Student: The target is a histidine phosphatase family protein from Actinomycetes, or possibly one domain of it: MTVIHFVQHAEKQSTAGDPGLTEHGHRQAANAAAQFRSLGITNLYSSPLRRALETARPFASATGRTICQDESLRERMNWDGLLARSDFLSDWNRSTRDRDYWPRVGESSRAAGERLRSFVLSVQDIPGLVVVVTHGGVTVDLLRTLLGDDNLPPSLIADGVPPCAITTLDGLQVTSLPFKAPTGRELVARNPNCGPDETTF

The starting binder is a nanobody: EVQLVESGGGLVQPGGSLRLSCVGSGRTLSSYVMGWYRQAPGQEPEFLARIFPVGIIEYADSVKGRFTISRDLAKSTVYLQMDYLKPEDTAVYYCNAYDLKTEEDAWGQGTQVTVSS

Backbone model:
Amino acid sequence: MTVIHFVQHAEKQSTAGDPGLTEHGHRQAANAAAQFRSLGITNLYSSPLRRALETARPFASATGRTICQDESLRERMNWDGLLARSDFLSDWNRSTRDRDYWPRVGESSRAAGERLRSFVLSVQDIPGLVVVVTHGGVTVDLLRTLLGDDNLPPSLIADGVPPCAITTLDGLQVTSLPFKAPTGRELVARNPNCGPDETTF
Amino acid sequence: EVQLVESGGGLVQPGGSLRLSCVGSGRTLSSYVMGWYRQAPGQEPEFLARIFPVGIIEYADSVKGRFTISRDLAKSTVYLQMDYLKPEDTAVYYCNAYDLKTEEDAWGQGTQVTVSS
């Protein structure tokens, strides 16, 4: 079975068309890529969109792999500036609520999810660990297809995958979600040796 | 709201094993992401393991291969089996229940694990 790490692209600039990363986005991408340096990655794929390619470059440097671009890794909707921003966002929100709604630019959530599922199947003959740099919307669309909405946090569906967050599959089995886990910060207040204001001890 | 009580902590020699239990009450555990965390004095809390309603299991790299999370939904209980314990595993261990729909969580009061000769 092929293990796939889907990596959400780093923070992008907010302009229309095909924006690249912000300066902070470049730092995010470098930090994320460093974690993969020793993992024995067999293949590196990326969406052809600039924000994904720029995120993938540090991964290529860290792992020694060539970036393989794949059109099936594109975002569900990409704002090209021809629609007013409000119309684009309205279509985005509607396609999120109704998985079968086809927006004026792009495709439905269901179609995008199935497209990425087909990509997963297409790489199953690659033994080892595959890294895929892609987008938050299409990754959620895949997760909705594989797990159903009731098994995903509403905020993940609404907001997408955070920058550089990782979703892991073994075959078609989801083994790691880009879930924003509880940090346990409140535990500091409960441990009497960790806080100056421990009123209960 | 769900209420959680951890048990099974104690003193154990290096290389030994312990099994922690977390019993939930108030609501069924089937709709929660159940997790284990620990905190040693003077350190940040550390995520250890979690199990999702659909059975997806995640481990921190520091415990992968040594710790095993499981659950018995009929008993409203989540377990953490800890093998090959080391002195650095000494900490208070906490159970967490995270409601996927409300995105709110609940914590137990903790159980002490001490690994010492």

Numbering each chain sequentially, how does it sit?

Tutor: All structures and outcomes here are model predictions, untested by experiment. The binder's CDR2 lies along the target's strand at Val174 to Ser176 and the loop after it. CDR3 covers target Asp150 to Ser155, plus Phe179 and Pro182. Binder framework residues, including Tyr37, Pro45 and Trp107, meet the target's Pro182 to Val188 stretch.

Student: What affinity change is expected for D105E, in CDR3?

Tutor: None to speak of. The binder's Asp105 rests against target Pro182, near the like-charged Glu186. The longer glutamate keeps the proline contact and avoids that charge, but binder Glu103 loses its contact with target Pro153. The starting design remains the running best.

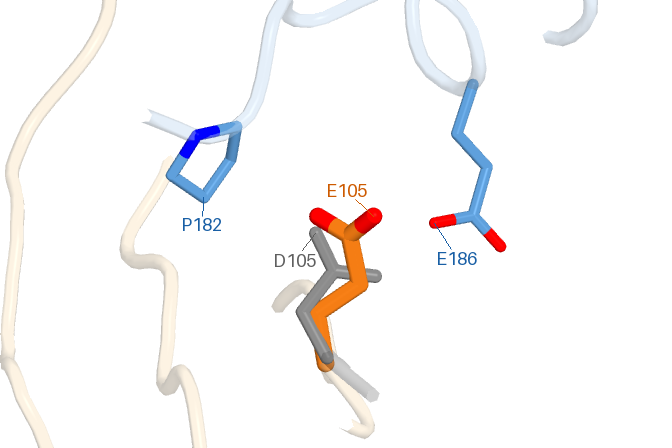
D105E beside target Pro182 and Glu186, with the old side chain gray, the new one orange and target residues blue. Only one of the repeated predictions is pictured each time, with dashes for its possible hydrogen bonds; some don't hold up in repeat predictions, and the text doesn't count them.

Student: Is L100V, also in CDR3, predicted to strengthen or weaken binding?

Tutor: To weaken it. The binder's Leu100 lies against target Asn151 and Pro153. With the shorter valine, the binder cannot be placed reliably, so lost reach is only a possible explanation.

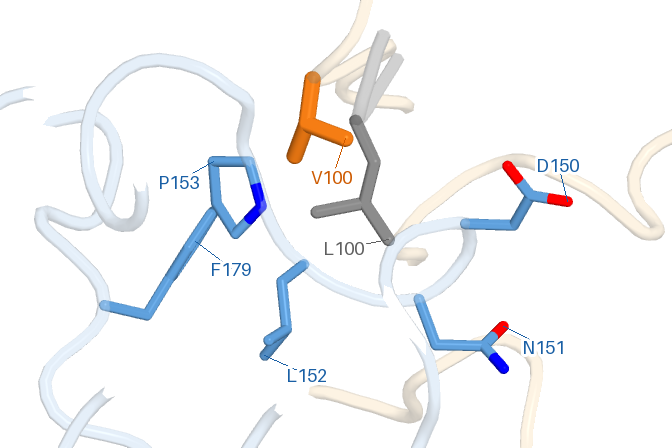
L100V laid onto the earlier design's pose, with target Asp150 to Pro153 and Phe179.

Student: Does L100T hurt or help?

Tutor: It hurts predicted binding badly, and again the pose is uncertain. Threonine is shaped like valine but carries a hydroxyl, which may be unwelcome where leucine offers hydrocarbon to target Pro153.

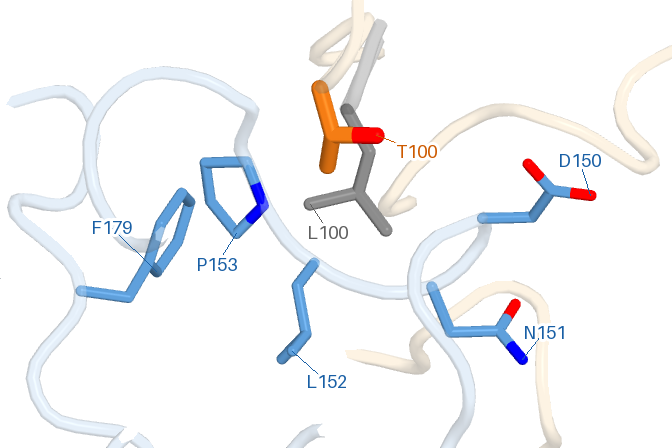
L100T with target Asp150 to Pro153 and Phe179.

Student: What would you anticipate from R50G, in CDR2?

Tutor: Essentially no change in predicted binding. The binder's Arg50 leans on target Phe179, while glycine makes no lasting contact. Binder Ile56 and Asn96 also let go of target Thr175 and Pro182, respectively. The arginine seems dispensable here, but with no gain, it stays.

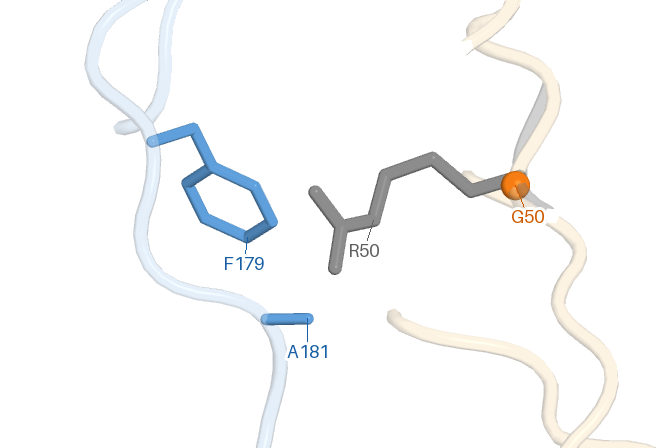
R50G near target Phe179 and Ala181.

Student: How should affinity change with I56N, in the same loop?

Tutor: Hardly at all, by the prediction. The binder's Ile56 covers target Val174, Thr175 and Leu177. Asparagine instead hydrogen-bonds to the Val174 backbone, while binder Glu58 loses its bond to target Ser176. The new bond may offset those losses. Isoleucine stays.

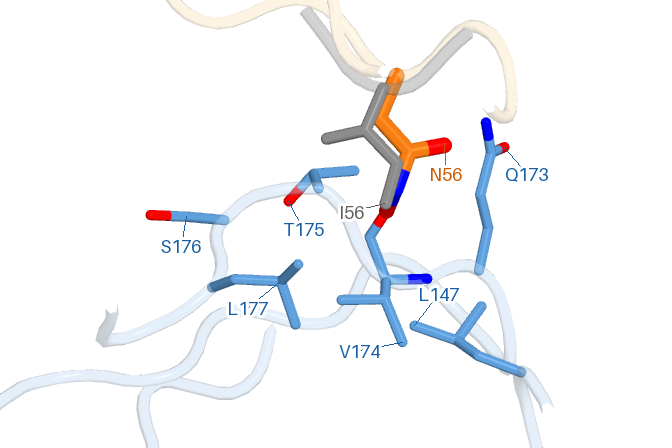
I56N with target Leu147 and Gln173 to Leu177.

Student: Does Y98F, in CDR3, strengthen or weaken predicted binding?

Tutor: It strengthens it, and this variant becomes the running best. Either ring sits against target Phe179 and Pro182, so the contacts alone don't explain the gain. Plausibly this nonpolar patch prefers a ring without a hydroxyl, which is costly to take out of water.

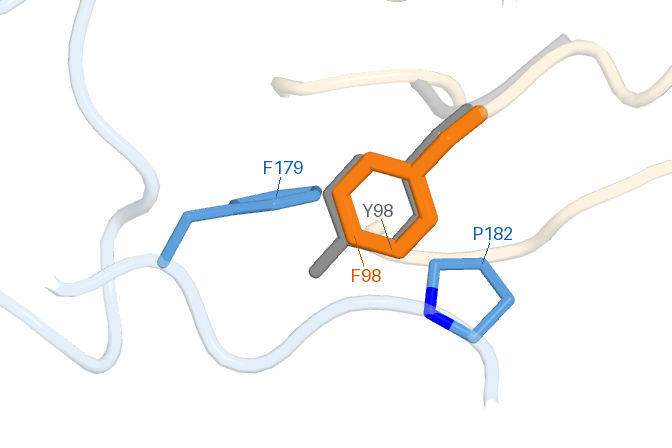
Y98F beside target Phe179 and Pro182.

Student: With Phe98 in place, does D105E hurt or help?

Tutor: It hurts, according to the prediction. Glutamate still touches target Pro182, but this time stays near Glu186, as aspartate does. Binder Ile56 also loses a contact that the running best makes with target Leu147. Either might matter, though neither is an established cause.

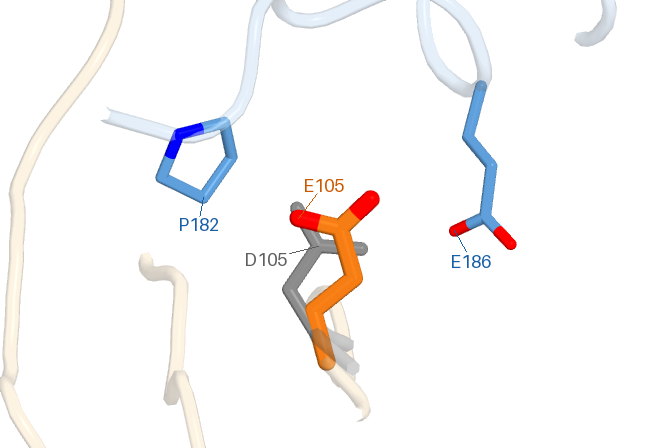
D105E in the Phe98 design, with target Pro182 and Glu186.

Student: What outcome would you expect for I57R, in CDR2?

Tutor: A decline in predicted binding. The binder's Ile57 only grazes target Thr175, and arginine does the same. The contacts offer no explanation.

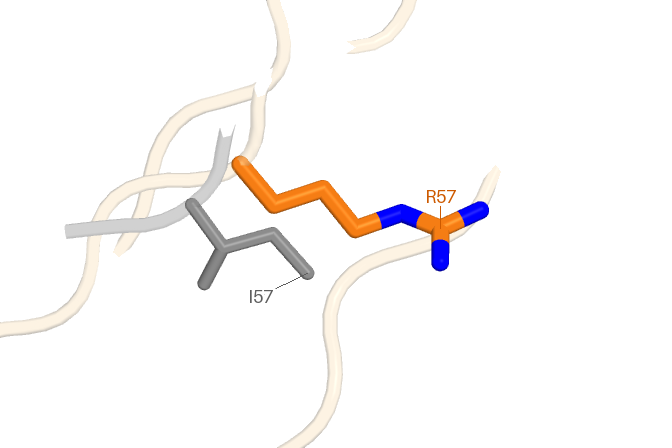
I57R, with no target residue close enough to be drawn.

Student: What is the expected affinity change for I56Y?

Tutor: A decrease. The binder's Ile56 now nestles among target Leu147, Val174, Thr175 and Leu177. Tyrosine keeps only Thr175 of these and meets Val3 and Thr168 instead. Binder Glu103 also loses target Pro153, and binder Trp107 its hydrogen bond to target Glu186. The ring may be too bulky for the original site.

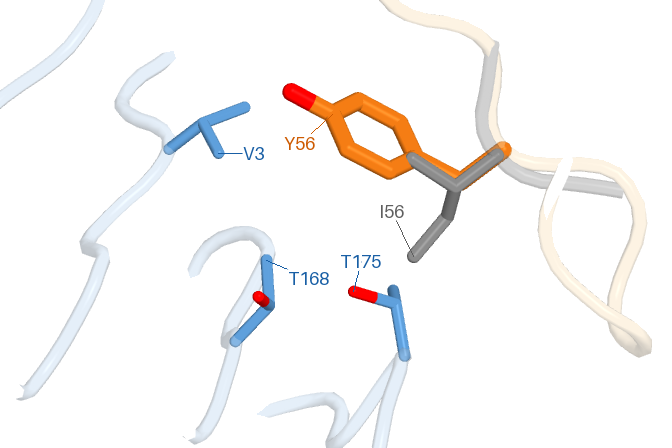
I56Y with the old binder laid onto the new pose, showing target Val3, Thr168 and Thr175.

Student: Is N96F, at the base of CDR3, predicted to strengthen or weaken binding?

Tutor: To strengthen it greatly, making this the running best. Both residues touch target Pro182, but an aromatic face probably suits the proline ring better than a polar amide does. Binder Tyr37 also gains contact with target Thr183, Gly184 and Leu187. The gain comes even though binder Arg50 and Phe98 stop packing against target Phe179, and binder Ile56 leaves target Leu177.

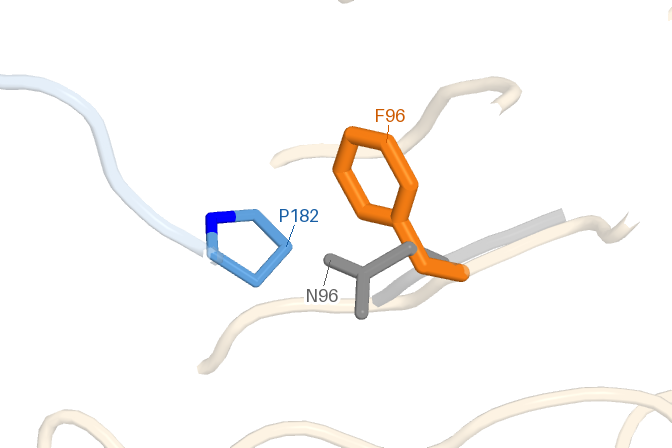
N96F beside target Pro182.

Student: Does I56V hurt or help?

Tutor: It hurts predicted binding severely. Binder Ile56 reaches target Leu147, Val174 and Thr175, whereas valine, a carbon shorter, keeps only Thr175. Tyrosine also loses Val174, while the tolerated asparagine bonds to it, which suggests that reaching this residue matters.

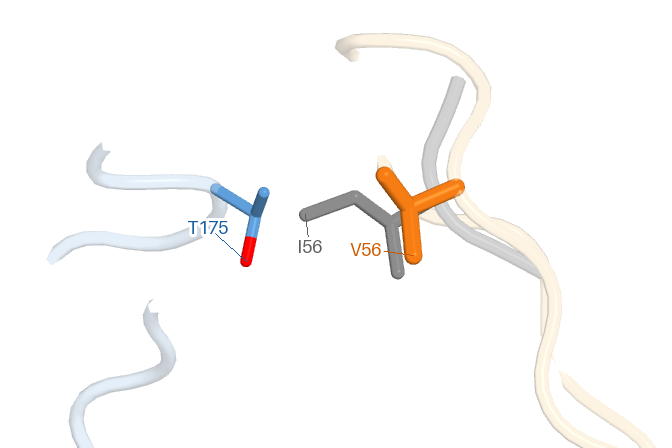
I56V with the old binder laid onto the new pose, showing target Thr175.

Student: What would you anticipate from F52W, in CDR2?

Tutor: An improvement in predicted binding, and a new running best. Tryptophan keeps phenylalanine's contacts with target Leu177 and Phe179 and adds Pro153, so its larger ring seems to bridge the two target segments. Binder Glu58 gains a hydrogen bond to target Ser176, and binder Phe98 regains target Phe179, although binder Arg50 gives up a bond to the Phe179 backbone.

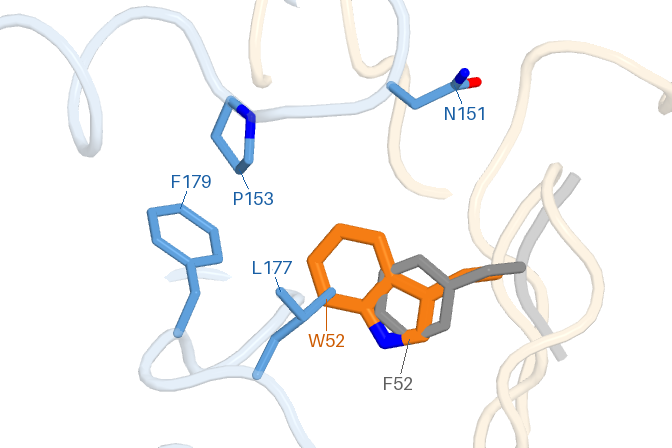
F52W among target Asn151, Pro153, Leu177 and Phe179.

Student: What affinity change is expected for E103Q, in CDR3?

Tutor: A large decrease. The binder's Glu103 lies along target Pro153, Pro154 and Ser155, hydrogen-bonding to the serine's backbone and side chain. Near the start of a helix, as here, a negative charge is often favorable, and glutamine lacks it. That is an inference, since the variant has no dependable pose.

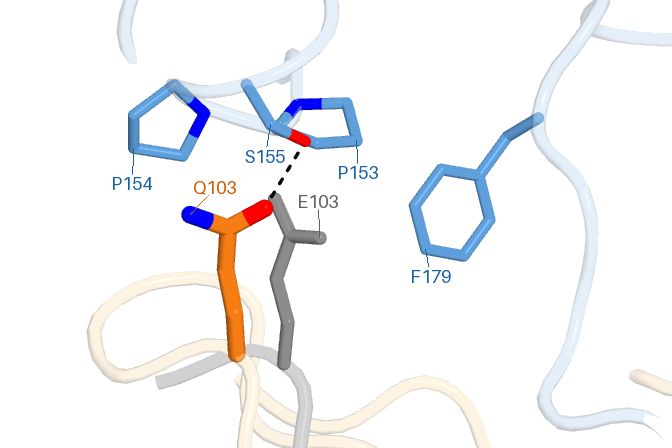
E103Q with target Pro153, Pro154, Ser155 and Phe179.

Student: On this running best, does L100V strengthen or weaken binding?

Tutor: Neither; predicted binding stays about the same. Valine keeps leucine's contacts with target Asn151 and Pro153 and adds Leu152, while binder Lys101 gains packing against target Asp150. Perhaps the mutations adopted since the start steady the interface enough to tolerate a shorter side chain. Leucine is retained.

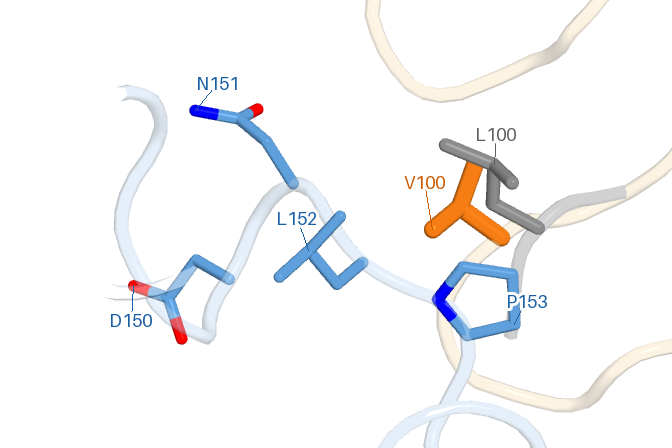
L100V in the Trp52 design, with target Asp150 to Pro153.

Student: Does V54L, in CDR2, hurt or help?

Tutor: Neither, as predicted. The binder's Val54 touches target Asn151, and leucine extends to Leu147 as well. The extra contact brings no evident benefit, so valine stays.

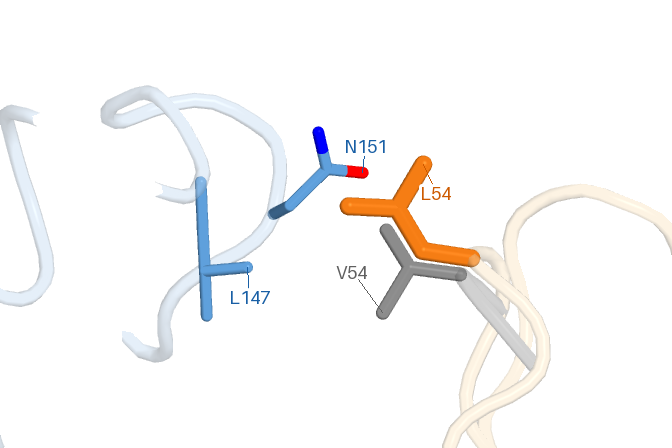
V54L beside target Leu147 and Asn151.

Student: And what would you expect from D105G?

Tutor: A decline in predicted binding. The binder's Asp105 rests on target Pro182, whereas glycine merely brushes Leu187. Lost packing and a looser CDR3 could both contribute, though the glutamate results show that touching Pro182 is not sufficient.

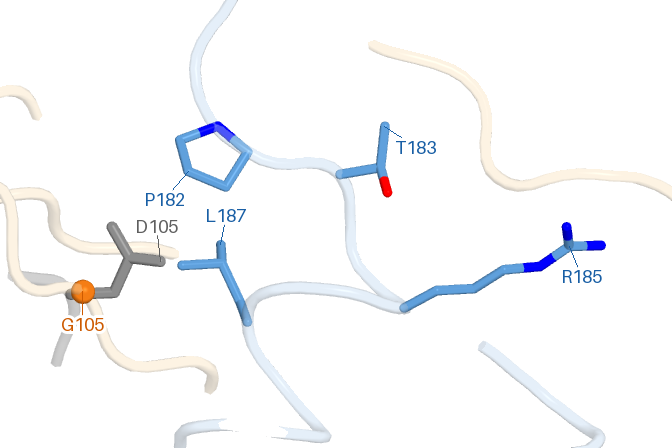
D105G with target Pro182, Thr183, Arg185 and Leu187.

Student: Which design is best overall?

Tutor: The one carrying Y98F, N96F and F52W. It is predicted to bind far better than the start, with a confidently modelled interface: EVQLVESGGGLVQPGGSLRLSCVGSGRTLSSYVMGWYRQAPGQEPEFLARIWPVGIIEYADSVKGRFTISRDLAKSTVYLQMDYLKPEDTAVYYCFAFDLKTEEDAWGQGTQVTVSS

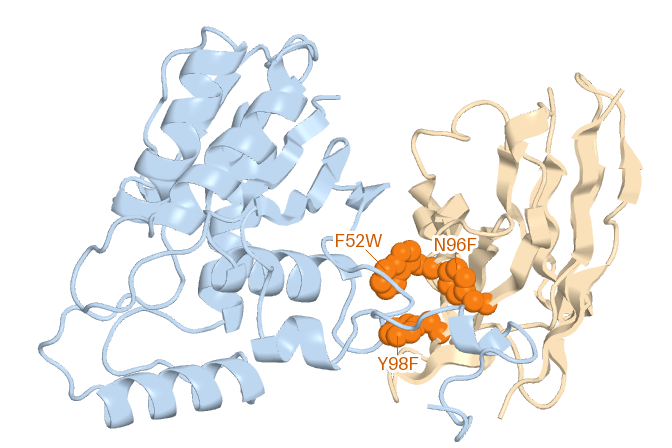
The final complex, with the target pale blue, the binder pale orange and side chains that differ from the start as orange spheres.

Student: So what does this target want from a binder?

Tutor: The predictions favor aromatic rings against its exposed nonpolar residues. Phenylalanines at binder positions 96 and 98 cover target Ala181 and Pro182, with Phe98 also meeting Phe179. Tryptophan at 52 spans target Pro153, Leu177 and Phe179. Framework Tyr37, Pro45, Tyr94 and Trp107 gather around target Leu187, though no variant tests them.

They also favor keeping binder Glu103 for its bonds to target Ser155, Ile56 for its fit against target Leu147, Val174 and Thr175, and Leu100 against target Asn151 and Pro153, where valine is tolerated only in the later design. Binder Asp105 and Ile57 are best left alone, while positions 50 and 54 appear more forgiving.

The predictions argue against returning to polar groups at 96 and 98, valine or tyrosine at 56, arginine at 57, threonine at 100, glutamine at 103, and glycine or glutamate at 105.